The binder covered a largely helical surface of an AcrR family transcriptional regulator from Schumannella, where a stretch rich in alanine ran into a loop and charged residues lay at the margins. All structures and binding effects described here were computed, and none was measured.

The target, possibly one domain of the protein, had the sequence: MPKKVDHDARRGEIADAFLRVTAREGYEAATSRAVAQELGVAIGALWHYFSGFDAVIDAAMDAVVARTNQRITATAEGLRGLAAVDAIVTEMLPLTKETRDEAHVVVGFWGRLSARGATAPDWSGDDDWLAALRRHLDEAKQLGELRPDADPEQLTTLLEAVFWGRQIVEVISSAPVDAAQHRAAAATALLPWIVTGAADGLAADRSDRIHTAHGQTPAPRASTT

The starting minibinder, of 87 residues, was: MSEETKKFIEKLKEIEKKVDEGGDIFELRYEFFTVLFSVLDFIEEHPDDISDDEIELLDKMFERLAKKLGIEDAYRFYFRRHLRDRR

The two are predicted to dock like this:
């Protein structure tokens, strides 16, 4: 009997209605009444499927996460290293109508968590985008596409911050931001670590078998020429 | 040559002039990538409006500018692929 499938499909429809109202009218306009109106149902019909409106919001965010992971999996298929990282960057930035609409839900969801002193759900797992990003940055280092001193964990954290920042910039802008500007921000963040010209200089120094220096991270420097 | 390709060429020349005048390298690198991704978007949206010869011209201009901006290796190794892989 497919009752669970029919129930899950209806929950999906309600979550999608929340996303559409949020993208069109803004996060605060996406009330229980607005969602019910979007679906053409009485407000009480929502509560057959959800324990309350917070559960609708949670389901909408879960759907955004799942769709993001599906897009990344499809786009990164067969890619390795920085090519795969670029696919993830492309899917995580608000570059399309779909990802711009989703950014409204994402930014609103974090604002709600912050206002309540709550923490984000754990979406981690082998298929999540953050684990995929880290894995492909490790690959990029193994492939020699990153500087020998690049740290994939630090780069993952940096790119994550860029993704959230660009989503906020998009949501608070009065008009859609030029997609090229979002992409340029991510490229600028990666730029210091991509250069393999340092590998040519390091190859000349490969006789350096006696490395004793440890533990000190160089201080950040001003932009270079 | 399309009007959009002419605009890209003009933007790259303008960035190069600012580099030669001692402009802020961080800001000019950001402008460089903005033009690069705008060219990629144009190729994707209007593939018949730009020839392979025009793409090759832009690639050479990007490479020259990347050298002046101190990012030649990053362009040649990583970012150039995006431009050429659009075929």
């Amino acid at each position: 009997m497919p009752k669970k499938v029919d129930h899950d499909a209806r929950r999906g429809e309600i979550a999608d209605a929340f996303l559409r109202v949020t993208a069109r009218e803004g996060y605060e306009a996406a009330t229980s009444r607005a969602v019910a109106q979007e679906l053409g149902v009485a407000i009480g019909a929502l509560w057959h499927y959800f324990s309350g409106f917070d559960a609708v919001i949670d389901a909408a965010m879960d759907a955004v996460v799942a769709r993001t992971n599906q897009r990344i999996t499809a786009t990164a298929e067969g890619l390795r290293g920085l090519a795969a990282v670029d696919a993830i960057v492309t899917e995580m930035l608000p570059l399309t109508k779909e990802t711009r609409d989703e950014a409204h839900v994402v930014v609103g969801f974090w604002g709600r968590l912050s206002a309540r002193g709550a923490t984000a759900p754990d979406w981690s797992g082998d298929d999540d985008w953050l684990a995929a990003l880290r894995r492909h940055l490790d690959e990029a280092k193994q492939l020699g596409e990153l500087r020998p001193d690049a740290d994939p964990e630090q780069l993952t954290t940096l790119l994550e911050a860029v993704f959230w920042g660009r989503q906020i910039v998009e949501v608070i802008s009065s008009a859609p931001v030029d997609a090229a500007q979002h992409r340029a921000a991510a490229a600028t963040a990666l730029l210091p670590w991509i250069v393999t010209g340092a590998a040519d200089g390091l190859a000349a120094d490969r006789s350096d078998r006696i490395h004793t220096a440890h533990g000190q991270t160089p201080a950040p420097r001003a932009s270079t020429t | 040559m399309s009007e959009e390709t002419k605009k890209f060429i003009e933007k790259l020349k303008e960035i190069e002039k600012k580099v030669d005048e001692g402009g802020d390298i961080f800001e000019l690198r950001y402008e460089f990538f903005t033009v690069l991704f705008s060219v990629l978007d144009f190729i994707e949206e209007h593939p018949d409006d730009i020839s392979d010869d025009e793409i090759e011209l832009l690639d050479k201009m990007f490479e020259r500018l990347a050298k002046k901006l101190g990012i030649e290796d990053a362009y040649r190794f990583y970012f150039r692929r995006h431009l050429r892989d659009r075929r």

From the binder's second helix, Y30, F33 and F37 lay along the target helix spanning A180 to L191, while D41 formed a salt bridge with target R183. The binder's fourth helix reached target L82, D86 and the loop around I194. Each round was compared with the baseline, the best design up to that point.

The first round made the replacements R29→Q/K60→E. Binder R29 had only grazed target L191, and K60 had no lasting contact. The pair was predicted to boost binding and became the baseline. Q29 settled against L191, E60 stayed clear of the target, and a shift in pose gave binder D73 a hydrogen bond to target T196. Neutral glutamine may have suited a leucine neighbour better than arginine, although the two replacements could not be separated.

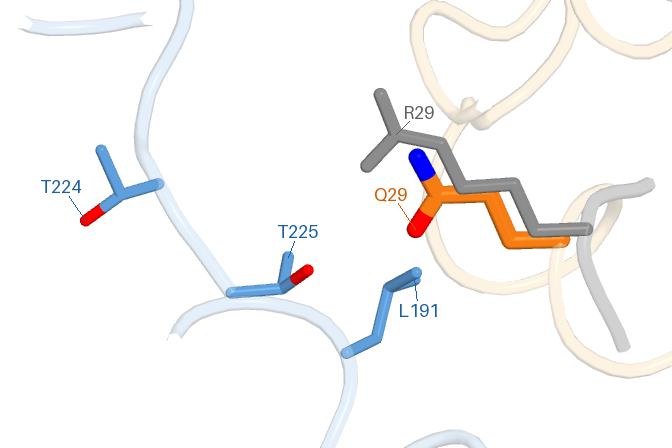
R29→Q near target L191, with the old side chain in gray, the new one in orange and target residues in blue. These views use one predicted model apiece and draw its polar contacts as dashes; some don't hold up in repeat predictions, and the text doesn't count them.

Round two tried T34→V/Y78→K. The threonine had brushed target A180, Q181 and A184, and the tyrosine had rested on A187. Predicted binding was greatly diminished, and both were discarded. No reliable pose emerged; putting a charge on a nonpolar patch was a plausible, unproven cause.

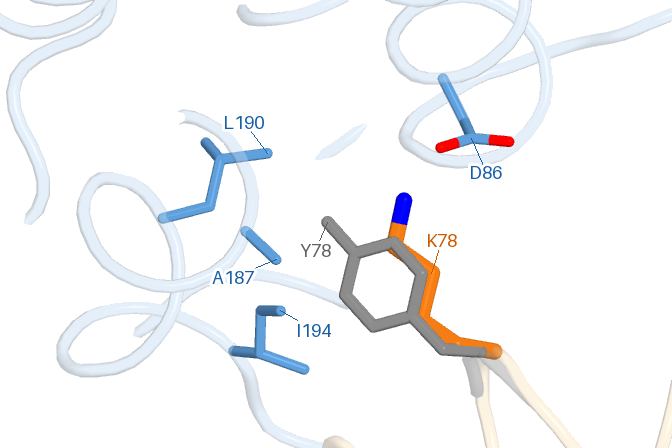
Y78→K near target D86, A187, L190 and I194, laid onto the earlier pose.

In round three, R76→Y altered a fourth-helix residue with no persistent target contact. This was predicted to boost binding and was carried forward. The tyrosine only skimmed target A199 and T217, while binder D73 moved against target I194. The ring may have helped seat the helix beside the loop, but its own light contacts explained little.

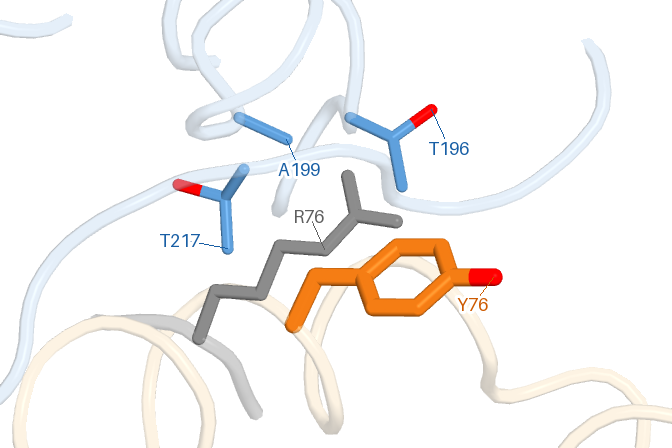
R76→Y with target T196, A199 and T217.

Round four combined G70→L/R81→Y. Binder G70 lay in a loop away from the target, whereas R81 hydrogen-bonded to the backbone of target A219. The combination was predicted to diminish binding and was dropped. L70 found no partner, and Y81 made only glancing contact with target L79, A83 and R209. Losing either the hydrogen bond or glycine's backbone freedom could have been responsible.

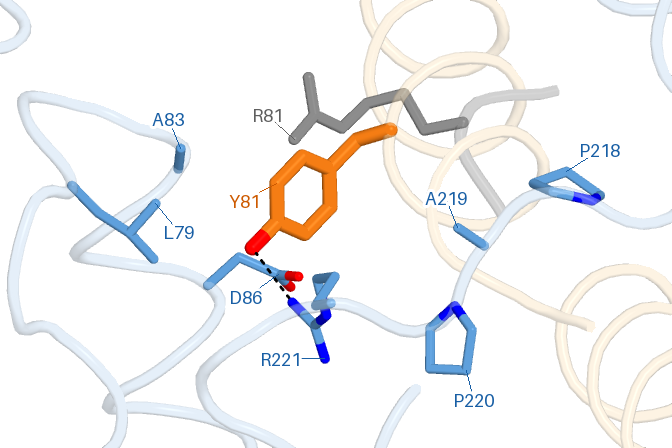
R81→Y with target L79, A83, D86 and P218 to R221.

Round five introduced I71→M/H82→D. The isoleucine had lain against target L191, and the histidine against target R221, hydrogen-bonding to its backbone. Binding was predicted to diminish sharply, so the baseline stood. The binder could not be placed with confidence. Aspartate may have been repelled by target D86, or flexible methionine may have fitted L191 less well.

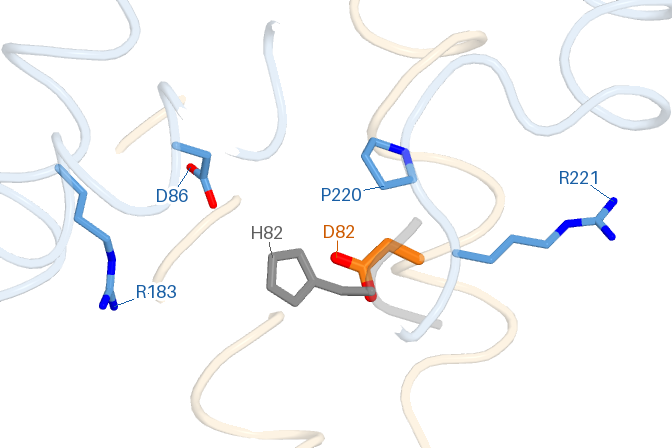
H82→D with target D86, R183, P220 and R221.

Round six made T34→Q alone, at the second-helix position lightly touching target A180, Q181 and A184. It was predicted to diminish binding substantially and was not kept. The glutamine did press against Q181, but the pose shifted, suggesting that a long polar side chain was awkward so close to the target helix.

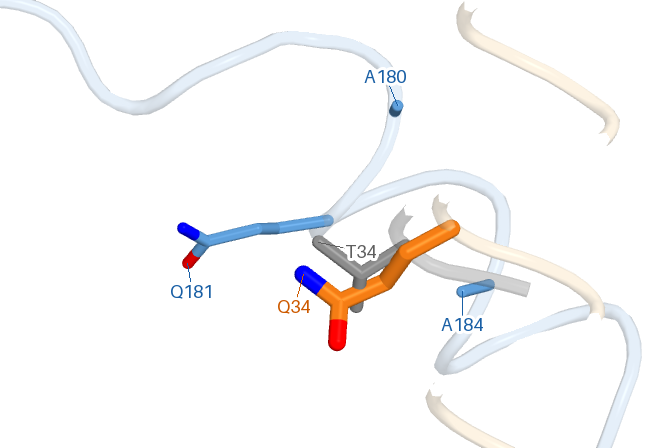
T34→Q with target A180, Q181 and A184.

Round seven paired T34→V/H82→R, exchanging the same threonine and the histidine that contacted target R221. A boost in binding was predicted, and both entered the baseline. V34 nestled against target Q181, while binder Y30 lost its hydrogen bond to that residue's backbone. R82 lay near the like-charged target R183. Valine, threonine's nonpolar counterpart in shape, plausibly fitted where glutamine had not, but neither replacement could be credited alone.

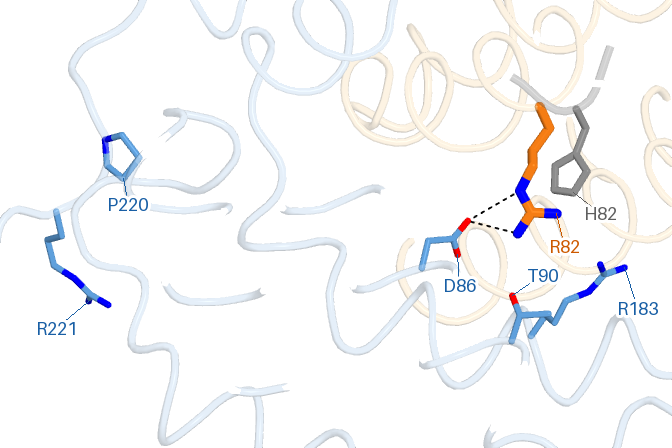
H82→R with target D86, T90, R183 and R221.

In round eight, D73→S/F77→G shortened two fourth-helix side chains. D73 had lain along target I194 to T196, hydrogen-bonding to T196, and F77 had covered target L82, D86 and I194. The prediction was for greatly diminished binding, and the pair was rejected. The binder adopted a different pose, with S73 scarcely reaching T196 and G77 making no lasting contact. Polar and nonpolar anchoring had probably been lost together.

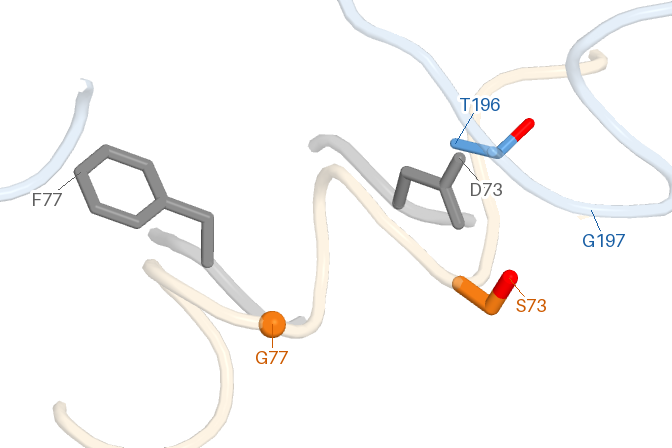
D73→S/F77→G near target T196 and G197, with the old binder laid onto the new pose.

Round nine tested Y78→K by itself, replacing a ring that rested on target A187 and I194. This was predicted to diminish binding severely and was set aside. K78 merely brushed target L82, and binder Q29 and D73 lost contacts as the pose moved. Lysine apparently could not substitute for the broad ring, which may also have explained round two.

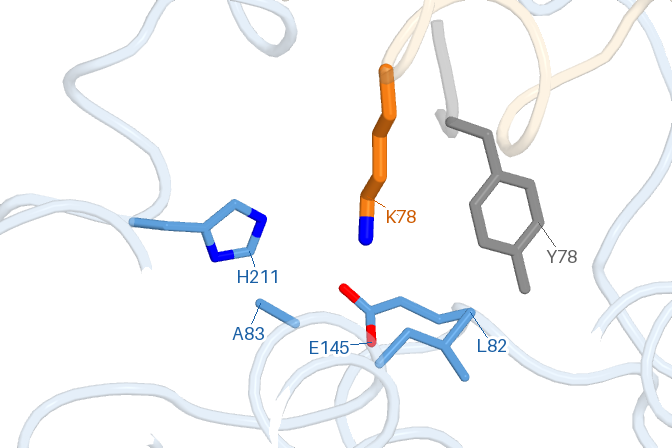
Y78→K near target L82, A83, E145 and H211, with the old binder laid onto the new pose.

Round ten made R82→K at the binder position close to target R183. Predicted binding was essentially unchanged, and arginine stayed. The lysine formed a salt bridge with target D86 but remained near R183, so the two positive side chains seemed to strike a similar balance of attraction and repulsion.

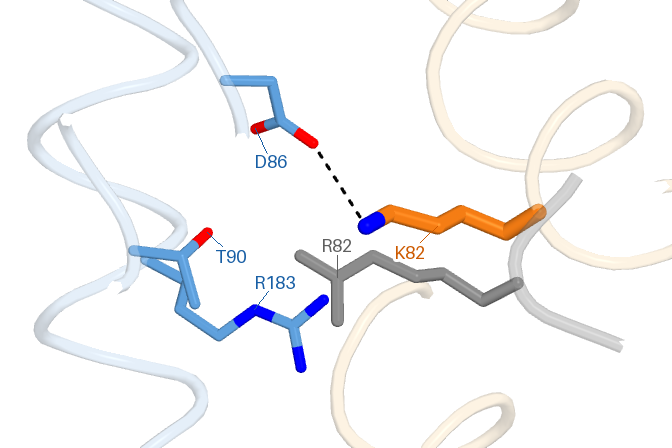
R82→K with target D86, T90 and R183.

Round eleven applied D41→W/R82→L to two binder residues near target R183, the first salt-bridged to it and the second sharing its charge. Together they were predicted to diminish binding markedly, and neither was retained. W41 just reached target L95, and the new leucine had no stable contact. The lost salt bridge was a likely cost, though the leucine may have contributed.

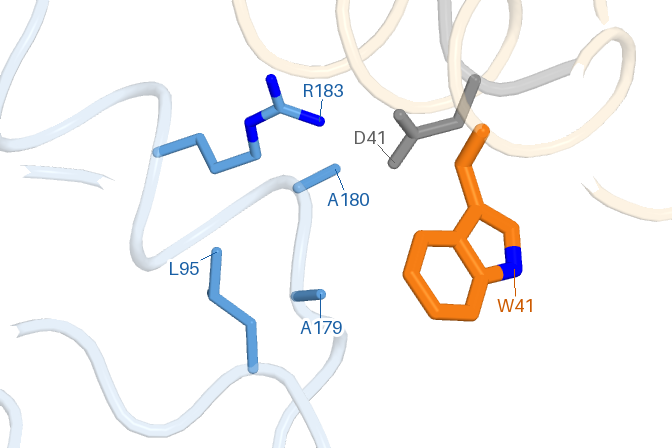
D41→W with target L95, A179, A180 and R183.

In round twelve, R84→Y replaced a fourth-helix residue that only grazed target L202. Binding was again predicted to diminish greatly, leaving the baseline intact. Y84 had no regular partner, and in the shifted pose binder D73 traded contacts with the target loop for a salt bridge to R206. The arginine's faint contact did not explain so large an effect.

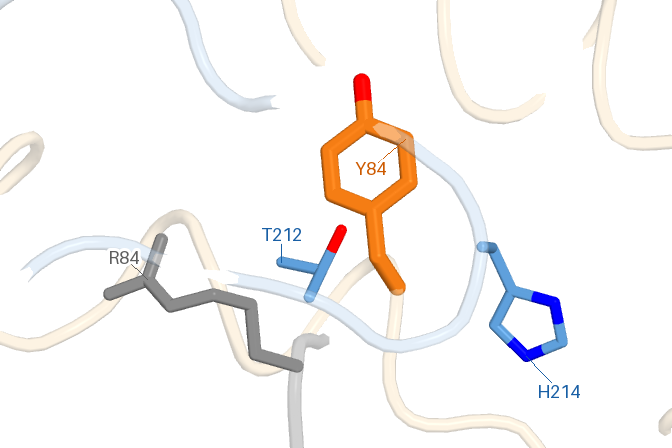
R84→Y near target T212 and H214, with the old binder laid onto the new pose.

Round thirteen made F37→G, removing a ring spread across target A180, R183, A184 and A187. It was predicted to diminish binding drastically and was abandoned. No dependable pose remained. The small alanines probably left a hollow that needed a large side chain, and glycine may also have destabilized the binder's helix.

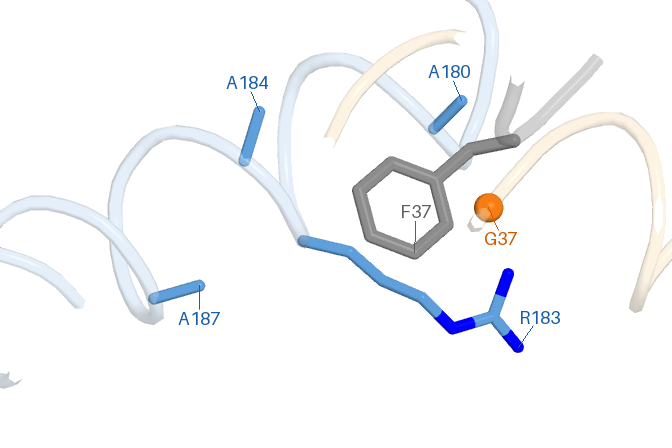
F37→G with target A180, R183, A184 and A187.

Round fourteen made F33→L one helical turn away, where the ring contacted target A184, A187 and L191. The replacement was predicted to boost binding and joined the baseline. Leucine kept the same partners in a shifted pose. Being smaller yet still nonpolar, it may have let the helices fit together more comfortably.

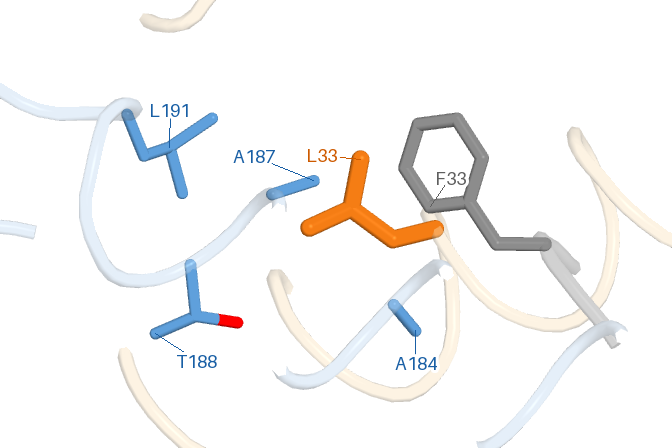
F33→L with target A184, A187, T188 and L191.

Round fifteen tried Q29→S/L33→H. Both residues had rested on target L191, and L33 also on A184 and A187. A large drop in binding was predicted, and both were reverted. S29 hardly reached L191, while H33 retained all the leucine's partners. A polar ring on this nonpolar patch, the shorter reach of serine, or both could have accounted for the loss.

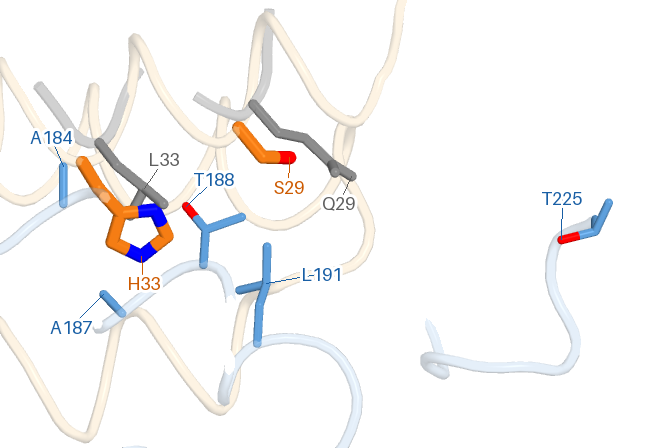
Q29→S/L33→H with target A184, A187, T188 and L191.

In round sixteen, Y78→R changed the tyrosine lying on target A187 and I194. This was predicted to diminish binding heavily and was not adopted. R78 held no contact, and binder L33 and D73 slipped from target L191 and I194 respectively. As with lysine, a flexible, charged side chain seemed unsuited to the site.

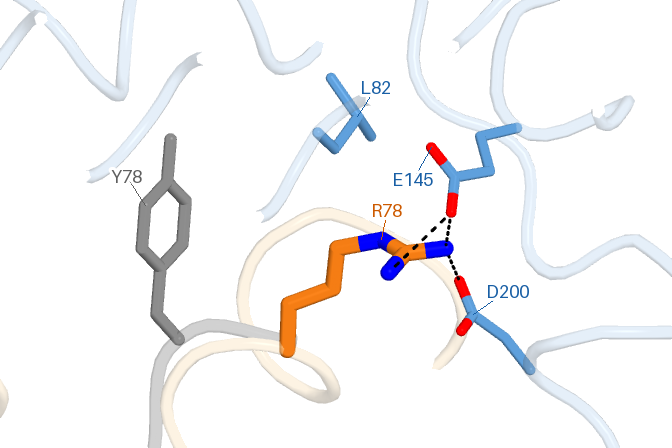
Y78→R near target L82, E145 and D200, with the old binder laid onto the new pose.

Round seventeen combined F37→Y/L83→I. The phenylalanine had covered target A180, R183, A184 and A187, while binder L83 had no steady partner. Predicted binding was strongly diminished, and the baseline was kept. Y37 touched the same residues and I83 stayed clear, but binder F77 came away from target L82 and A83. The added hydroxyl may have been poorly accommodated, or the branched isoleucine may have disturbed the fourth helix.

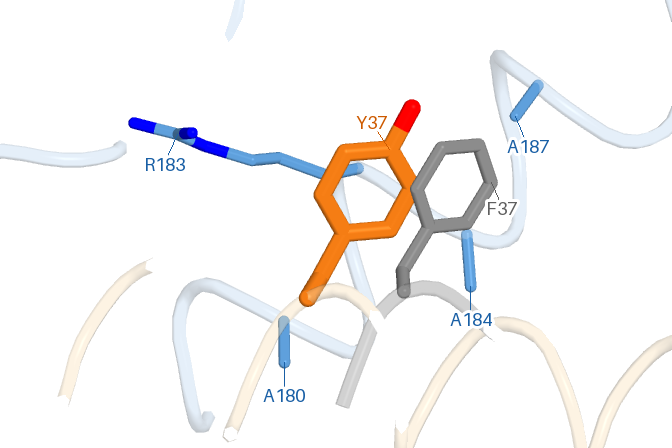
F37→Y with target A180, R183, A184 and A187.

The best design overall was therefore that of round fourteen, carrying R29→Q/F33→L/T34→V/K60→E/R76→Y/H82→R. Its interface was modelled with confidence, and it was predicted to bind far better than the starting design.

Its sequence was: MSEETKKFIEKLKEIEKKVDEGGDIFELQYEFLVVLFSVLDFIEEHPDDISDDEIELLDEMFERLAKKLGIEDAYYFYFRRRLRDRR

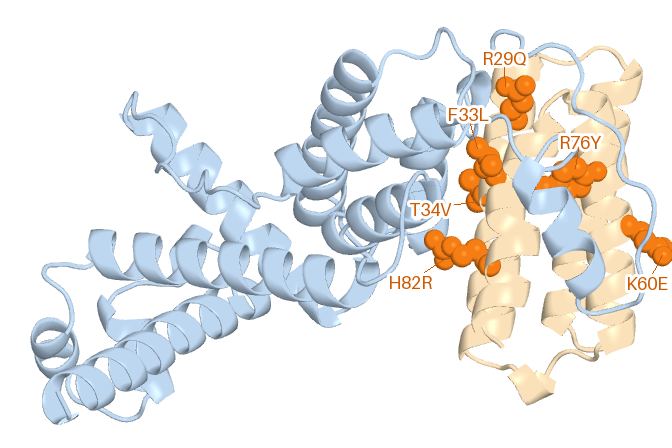
The final complex, with the target in pale blue, the binder in pale orange and side chains differing from the start as orange spheres.

Overall, the predictions favored nonpolar cover for the target's alanine-rich helix: phenylalanine at binder position 37, leucine at 33 and, less certainly, compact valine at 34, with binder Q29 and I71 against target L191. On the fourth helix they favored aromatic residues, with F77 and Y78 on target I194 and Y76 on target L202 and R206, alongside D73 on the target loop. Charge appeared best placed at the rim, where binder D41 paired with target R183, binder R81 and R82 with target D86, and binder E63 with target R209. Lysine served about as well as arginine at binder position 82.

The predictions argued against positive charge at binder position 78, glutamine at 34, tyrosine at 84 and glycine at 37. With less certainty, because the replacements came in pairs, they also disfavored stripping back 73 and 77, placing a polar ring at 33 or 37, and giving up the charges at 41 and 82.